# Nanobody replacements against a DUF302 protein

The surface this nanobody covers is made of helical segments and neighbouring loops of a DUF302 domain-containing protein from Sulfolobaceae. Hydrophobic side chains lie there among small serines and glycines and long, positively charged residues.

Target sequence: MFNVKECKLGFNECVKTLIERIKSSGAEVFAIIDHSENARKVGLSLEPTIVIYFGNPSVGTLLMLHNRHVAYELPLRFLVWSENNVVKIGYRKPSEVGEEYDIRNKELLDKMDKFVEGLLSNL

Starting nanobody: QVQLVESGGGLVQPGRSLRLSCAASGYIDDIDFMAWYRQAPGKQRELVASIFVDLFINYADSVKGRFTISRDNGKNTVYLQMNSLKPEDTAVYYCNVGFNRYWGQGTQVTVSS

Backbone model:
Amino acid sequence: MFNVKECKLGFNECVKTLIERIKSSGAEVFAIIDHSENARKVGLSLEPTIVIYFGNPSVGTLLMLHNRHVAYELPLRFLVWSENNVVKIGYRKPSEVGEEYDIRNKELLDKMDKFVEGLLSNL
Amino acid sequence: QVQLVESGGGLVQPGRSLRLSCAASGYIDDIDFMAWYRQAPGKQRELVASIFVDLFINYADSVKGRFTISRDNGKNTVYLQMNSLKPEDTAVYYCNVGFNRYWGQGTQVTVSS
């Protein structure tokens, strides 16, 4: 299931705030893919659209030790895009991903859900 | 209305310890992120330590091994144990809950001979 939340900030401030929160929590931003910049490079126009890849290798490794196939779903991601002057954030709950990969550590997955949704709180 | 009350600051000699407390009162619907920041005169406020969902604990490099953040699992209280204090740790220390959403008034820590 893909979850969507509105961000009350402008696009650039929303992205900056998410990156700052990820870093202040002790997690890492591994990559940022800017789809609108990629579109511009080939002469196409796309409203601002990026993916932030983030996480913590220690937590990700615990999931992969349980089921290596979950590596396909890692690291965690936020999709941030602007649509008709509304900034939105898309994500998948770690618990939903874990269920699809038969990961039975419910305590860890619940904490990961709180981590992801806590990063989005009051945005 | 949420209020954060810091305590435990003071004047101490180098090498000594202090323990800061921050108690949250009022309704907080998401207190999974709790942190300590500090600000020395003429400098920007900087993160000292954070604890997030009891899964992620982060420290500034300058305090690793000397400071320990913890929280009371049954209460809305976060602690900062500050050992081996140095003059460079002199600052106003602020409690933060909810990624800059709620801030305390600050407590002064002065490390001086």
């Amino acid at each position: 299931m893909f979850n969507v939340k509105e961000c009350k900030l402008g696009f650039n401030e929303c992205v900056k705030t998410l990156i700052e929160r990820i870093k202040s929590s002790g997690a890492e931003v591994f990559a940022i893919i800017d789809h609108s910049e990629n579109a511009r490079k080939v002469g196409l126009s796309l409203e601002p659209t990026i993916v932030i890849y983030f996480g913590n290798p220690s937590v990700g490794t615990l999931l992969m030790l349980h089921n290596r196939h979950v590596a396909y779903e890692l690291p965690l991601r936020f999709l941030v895009w602007s649509e008709n002057n509304v900034v939105k954030i898309g994500y998948r709950k770690p618990s939903e991903v874990g269920e699809e990969y038969d990961i039975r550590n419910k305590e860890l997955l619940d904490k990961m859900d709180k981590f992801v949704e806590g990063l989005l709180s009051n945005l | 209305q949420v209020q954060l009350v810091e305590s435990g600051g003071g004047l101490v000699q180098p090498g000594r310890s202090l323990r800061l407390s921050c108690a949250a009162s009022g309704y907080i619907d998401d207190i999974d992120f709790m942190a300590w920041y500090r600000q020395a005169p003429g400098k920007q406020r900087e993160l000292v330590a954070s604890i997030f969902v009891d899964l992620f604990i982060n420290y500034a490099d300058s305090v690793k091994g000397r400071f320990t953040i913890s929280r009371d699992n049954g209460k809305n209280t976060v602690y900062l144990q500050m050992n081996s204090l140095k003059p460079e740790d002199t600052a106003v220390y602020y409690c933060n809950v909810g990624f800059n959403r709620y801030w305390g008034q600050g407590t002064q820590v002065t490390v001086s001979s």

All structures here are computed, and calculation rather than experiment decides whether a change strengthens, weakens or maintains binding. Residues are numbered sequentially along each chain, without an antibody numbering scheme.

At the start, the binder's CDR2 loop supplies most of the contact, facing target S24 to G26, N56, V59 and the helix from L108 to L119. CDR1 touches target S24, while CDR3 reaches target R21, L119 and N122. Every replacement is in the binder, and each variant is built from and compared with the running best, initially the starting nanobody.

## D30E and F52W

What happens with a longer acid in CDR1 and a larger ring in CDR2?

Prediction: Binding is much weaker. Binder D30 only grazes target S121, whereas F52 rests against target S25, F115, G118 and L119. The variant cannot be placed reliably on the target. Tryptophan may fit this patch poorly, though its effect is not separated from that of D30E.

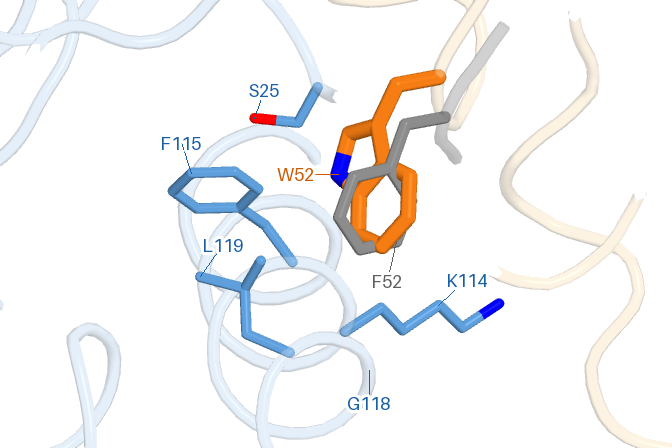
F52W beside target S25, F115, G118 and L119, with the old side chain gray, the new one orange and target residues blue. The close-ups each come from a single predicted structure, whose polar contacts are dashed; a bond that most other predictions lack is treated as absent in the text.

## F56L and N58F

How does CDR2 fare when it gives up a ring at 56 and gains one at 58?

Prediction: The variant is expected to be a stronger binder. Binder L56 keeps contact with target N56 and F115 but leaves V59. F58 lies against target G26, giving up asparagine's hydrogen bond to the target S24 backbone. Binder L55 also shifts from target L108 to M112. Glycine leaves its backbone exposed, which plausibly suits a flat ring. Both replacements enter the running best.

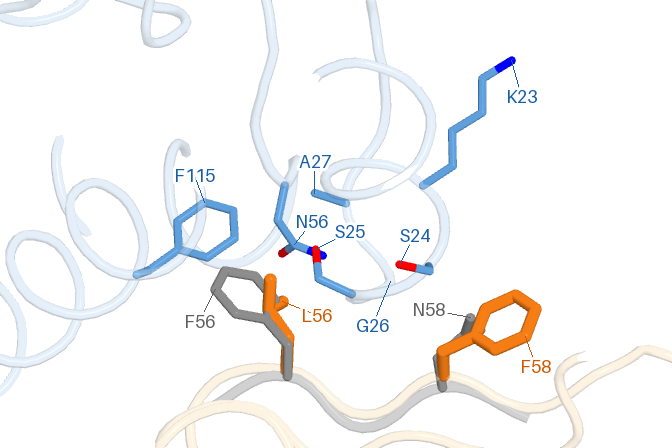
F56L and N58F near target S24, G26, N56 and F115.

## L55E and L56S

Can an acid and a small polar residue stand in for adjacent CDR2 leucines?

Prediction: The calculation strongly disfavors the pair. Binder L55 normally meets target V59, K111 and M112, and L56 meets target N56 and F115. No dependable complex emerges for the variant. Glutamate might pair with lysine, but the leucines' largely nonpolar surroundings probably suit hydrocarbon better.

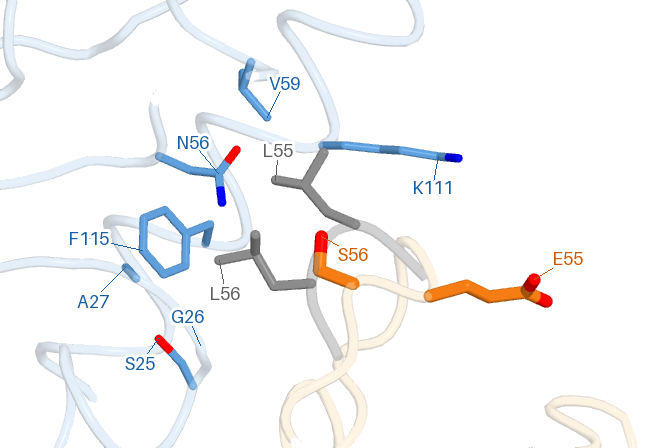
L55E and L56S laid onto the earlier design's pose, near target N56, V59, K111 and F115.

## F52L and L55E

What if the acid at 55 comes with leucine at 52?

Prediction: Binding is far weaker. The variant has no trustworthy bound arrangement to show what replaces the contacts of binder F52 around target F115, or of L55 with target V59 and M112. L55E is common to this variant and the previous one, suggesting that a charge is costly there, though it is never tested alone.

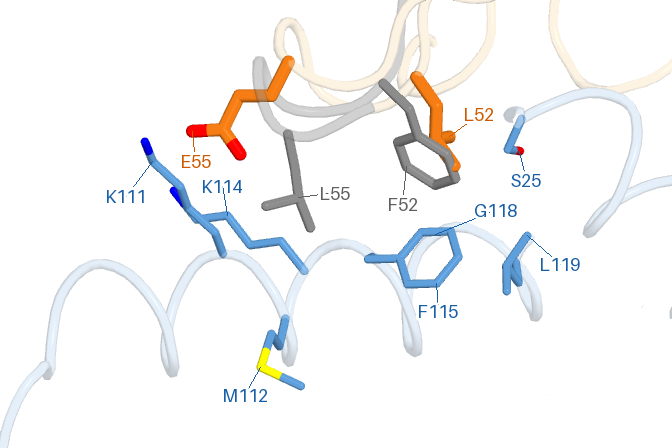
F52L and L55E near target S25, K111, M112, F115 and L119.

## F52W and F99N

How does tryptophan at 52 combine with an amide in CDR3?

Prediction: A much weaker binder is expected. Binder W52 touches the same target residues as F52. N99 stays against target R21 and hydrogen-bonds to S121 and the G118 backbone, but loses phenylalanine's contact with L119. Binder F58 gains target S24, while R101 loses its hydrogen bond to target N122. New hydrogen bonds may not repay lost hydrophobic cover, and tryptophan may carry its own cost.

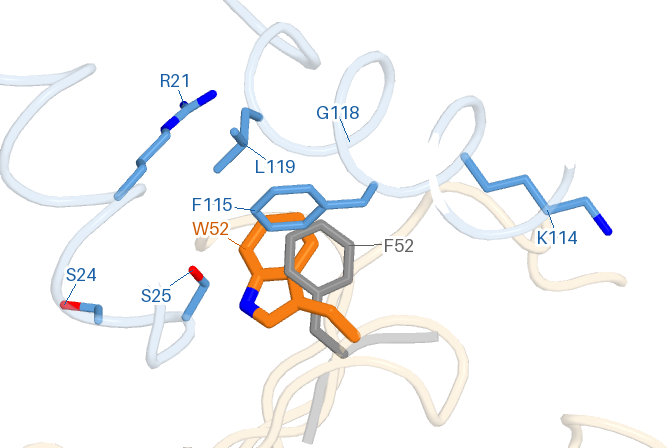
F52W near target R21, S25, F115, G118 and L119.

## F52L and R101K

What follows from leucine at 52 with a different positive residue in CDR3?

Prediction: The variant is strongly disfavored by the calculation. Binder L52 retains target S25 and F115 but falls short of G118 and L119. K101 still touches target N122, without arginine's hydrogen bond. Arginine's broad tip offers more bonding geometries than lysine's, which may matter here, but either loss could contribute.

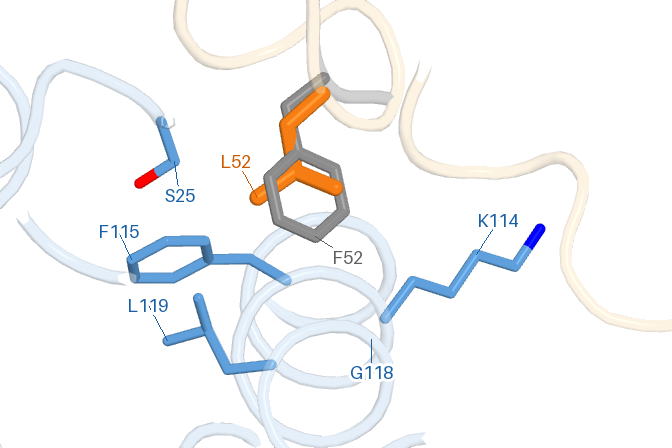
F52L beside target S25, F115, G118 and L119.

## L56R and I57T

Does CDR2 accept a positive charge at 56 and a hydroxyl at 57?

Prediction: Binding is much weaker. Binder L56 sits against target N56 and F115, while I57 only brushes target S25 and G26. The variant's position on the target is uncertain. A long, charged arginine in leucine's partly buried site is the likelier difficulty, given how little contact position 57 makes.

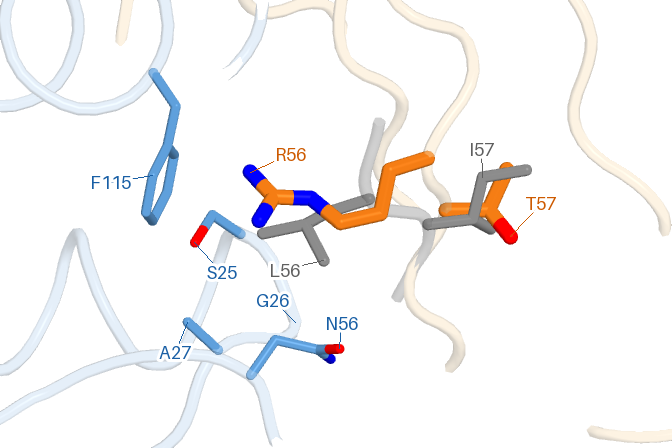
L56R and I57T laid onto the earlier design's pose, near target S25, G26, N56 and F115.

## F52G and F58L

What happens when these CDR2 rings become glycine and leucine?

Prediction: The calculation disfavors this by a wide margin and finds no convincing complex. Glycine has no side chain to cover the target F115 and L119 patch occupied by binder F52, and it may loosen the loop. Leucine also lacks the flat face that binder F58 presents to target G26.

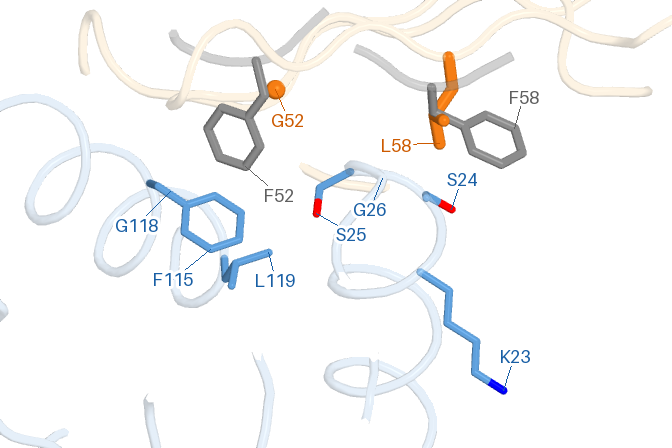
F52G and F58L near target S25, G26, F115 and L119.

## F52D and I57V

How does an acid at 52 fare with a smaller branched residue at 57?

Prediction: The variant is expected to bind far more weakly, and its placement is unreliable. I57V only trims a binder residue at the fringe of target S25 and G26. F52D would put a carboxylate against target F115 and L119, which cannot replace the water it sheds, so it is the more plausible cause.

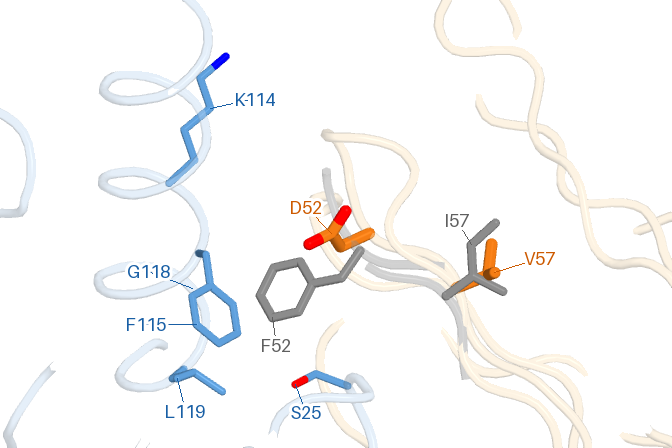
F52D and I57V laid onto the earlier design's pose, near target S25, F115, G118 and L119.

## V53D and F99D

Can aspartates take over beside the target's positive residues?

Prediction: Binding is much weaker. Binder V53 leans on target K114, and F99 on target R21 and L119. Salt bridges look possible, yet the variant settles into no credible complex. Lysine and arginine have hydrocarbon stems as well as charged tips, and the original side chains may be using those stems.

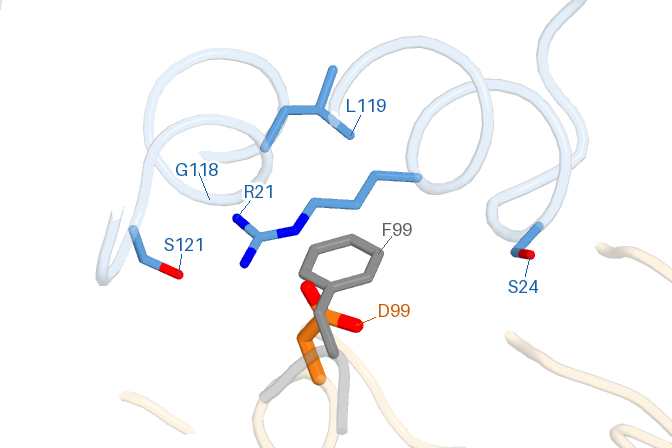
F99D near target R21, G118, L119 and S121.

## F52L and V53A

What do smaller nonpolar residues do at neighbouring CDR2 positions?

Prediction: The calculation favors this variant. Binder L52 contacts target S25, F115 and L119, giving up G118. A53 keeps target K114 and adds F115. The smaller pair may let the loop sit closer to the helix. F52L fares badly alongside L55E or R101K, so its value seems to depend on its partner. Both replacements join the running best.

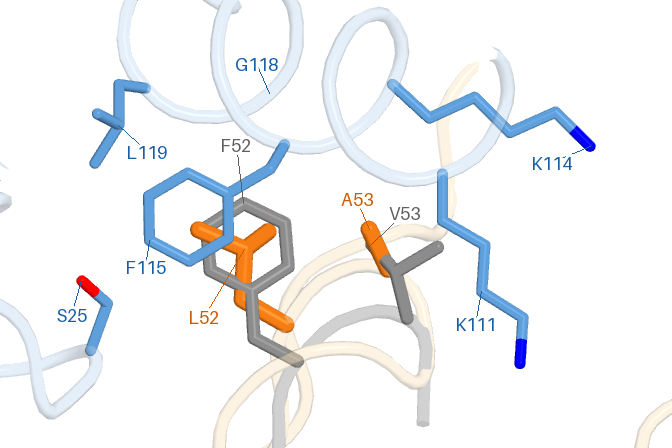
F52L and V53A beside target S25, K114, F115 and L119.

## L56F and F58N

What happens if positions 56 and 58 return to their starting residues?

Prediction: A far weaker binder is expected. Binder F56 regains target V59 but leaves A27. N58 restores its hydrogen bond to the target S24 backbone, and binder F33 also touches S24. However, binder L55 loses target V59, M112 and F115. The ring at 56 may displace its neighbour from that hydrophobic surface, although F58N could also contribute.

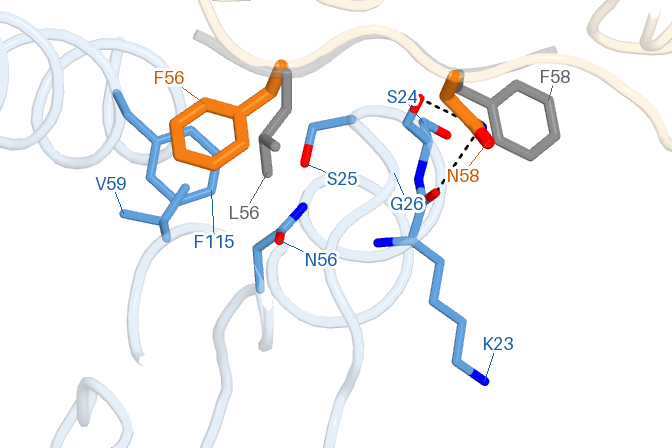
L56F and F58N near target S24, G26, N56, V59 and F115.

## L52F and F58N

And if the starting residues return at 52 and 58?

Prediction: Binding is much weaker. Binder F52 adds target G118, N58 hydrogen-bonds to the target S24 backbone, and F33 gains target S24. These added contacts do not explain the decline. F58N appears in both reversions, suggesting that the ring over target G26 is worth more than the hydrogen bond.

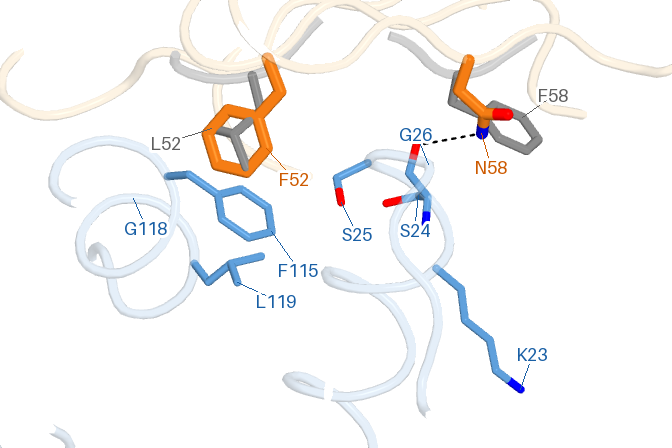
L52F and F58N near target S24, G26, F115 and G118.

## L52N and F58A

How do an amide at 52 and a methyl group at 58 compare?

Prediction: The calculation disfavors the pair. Binder N52 hydrogen-bonds to target S25 and keeps F115 but loses L119, while A58 only skims target S24 to G26. Binder F33 gains target S24, but L55 leaves target F115, L56 leaves target A27, and D30 loses a hydrogen bond to target S121. Reduced nonpolar cover probably outweighs the new bond.

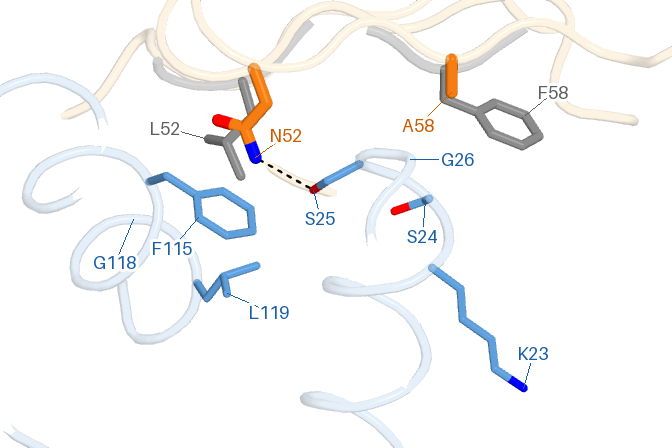
L52N and F58A near target S25, G26, F115 and L119.

## D30G and F58I

What do glycine in CDR1 and isoleucine at 58 bring?

Prediction: The variant is expected to be a much weaker binder. Binder G30 loses aspartate's hydrogen bond to target S121, although D29 moves in against target S121 and N122. I58 touches target S25 and G26, but binder L47 loses contact with target S24, and S50 loses its hydrogen bond to that residue's backbone. A branched side chain may seat less well here than a ring, and glycine may rearrange CDR1.

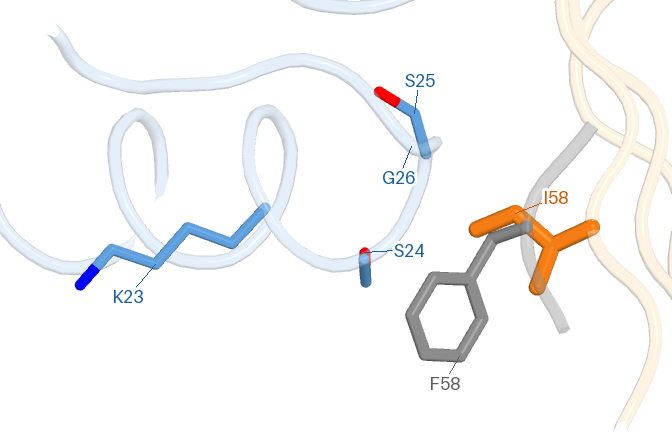
F58I near target K23, S24, S25 and G26.

## I57N and N100S

What comes of polar replacements at 57 in CDR2 and 100 in CDR3?

Prediction: Binding is stronger. Binder N57, like isoleucine, only brushes target S25 and G26, and position 100 makes no lasting contact before or after. Their own contacts therefore do not explain the gain. Elsewhere, binder D30 trades its hydrogen bond to target S121 for a salt bridge with K114, I31 gains target K114, and F33 gains target S24. An indirect shift of the loops is plausible. Both replacements are carried into the running best.

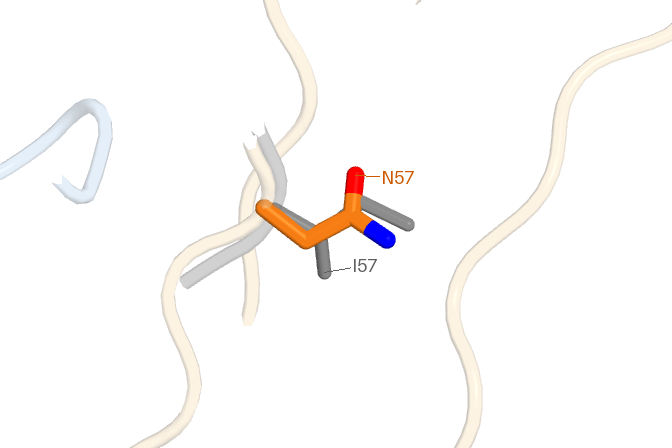
I57N, with no target residue close enough to be drawn.

## D54Y and F99E

What if CDR2 trades an acid for a ring while CDR3 does the reverse?

Prediction: The calculation strongly disfavors the exchange and yields no reliable complex. Binder D54 only grazes target K111, whereas F99 covers target R21 and L119. As with asparagine and aspartate at 99, losing the hydrophobic ring is a likely cost, though tyrosine at 54 may also interfere.

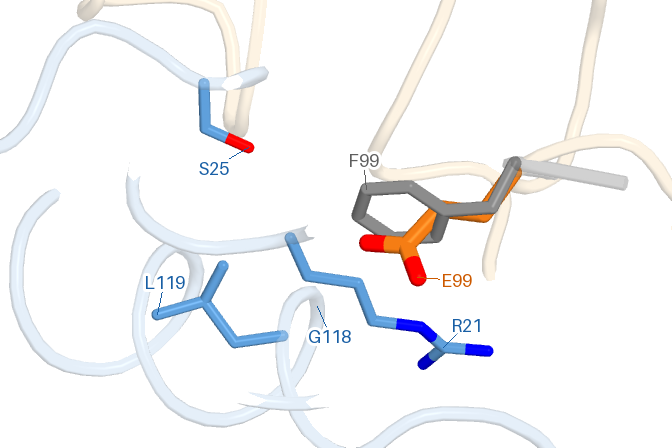
F99E laid onto the earlier design's pose, near target R21, G118 and L119.

## I31L and L52N

How does a leucine in CDR1 combine with asparagine at 52?

Prediction: The variant is expected to be a weaker binder. Binder I31 rests on target K114 and E117, but L31 makes no sustained contact, and D30 loses its salt bridge with K114. N52 again hydrogen-bonds to target S25, while giving up G118 and L119. Altered branching at 31 and reduced hydrophobic cover at 52 may both count.

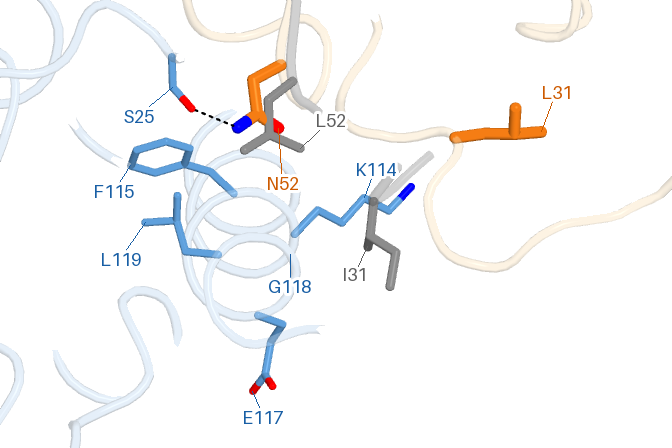
I31L and L52N near target S25, K114, F115, E117 and L119.

## The resulting design

The overall best carries F52L, V53A, F56L, I57N, N58F and N100S. It is expected to be a much stronger binder than the starting nanobody, and its interface is modelled with confidence.

Final nanobody: QVQLVESGGGLVQPGRSLRLSCAASGYIDDIDFMAWYRQAPGKQRELVASILADLLNFYADSVKGRFTISRDNGKNTVYLQMNSLKPEDTAVYYCNVGFSRYWGQGTQVTVSS

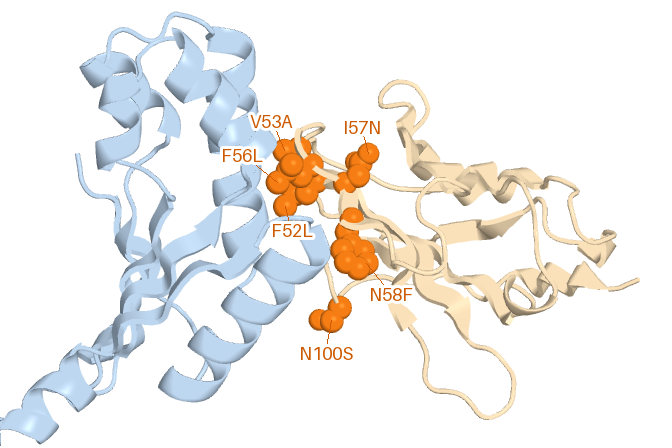
The whole final complex, with the target pale blue, the binder pale orange and side chains that differ from the start as orange spheres.

## What this target wants from a binder

The predictions favor compact nonpolar side chains around target F115. Binder L52, paired with A53, covers the patch extending to target S25, G118 and L119. L55 reaches target V59, K111 and M112, and L56 meets target A27 and N56. Rings are favored on either side: binder F58 over target S24 and G26, and F99 against target R21 and L119.

At the rim, the favored design retains binder D30 and I31 at target K114, R101 hydrogen-bonded to target N122, and F33, L47 and S50 around target S24. Polar residues are accepted at binder 57 and 100, which make little or no contact.

Because replacements come in pairs, individual preferences remain inferences. The predictions argue against charges at binder 52, 53, 55, 56 and 99, against tryptophan or glycine at 52, and against removing the ring at 58. Above all, they disfavor giving up hydrophobic cover for an extra hydrogen bond or a possible salt bridge.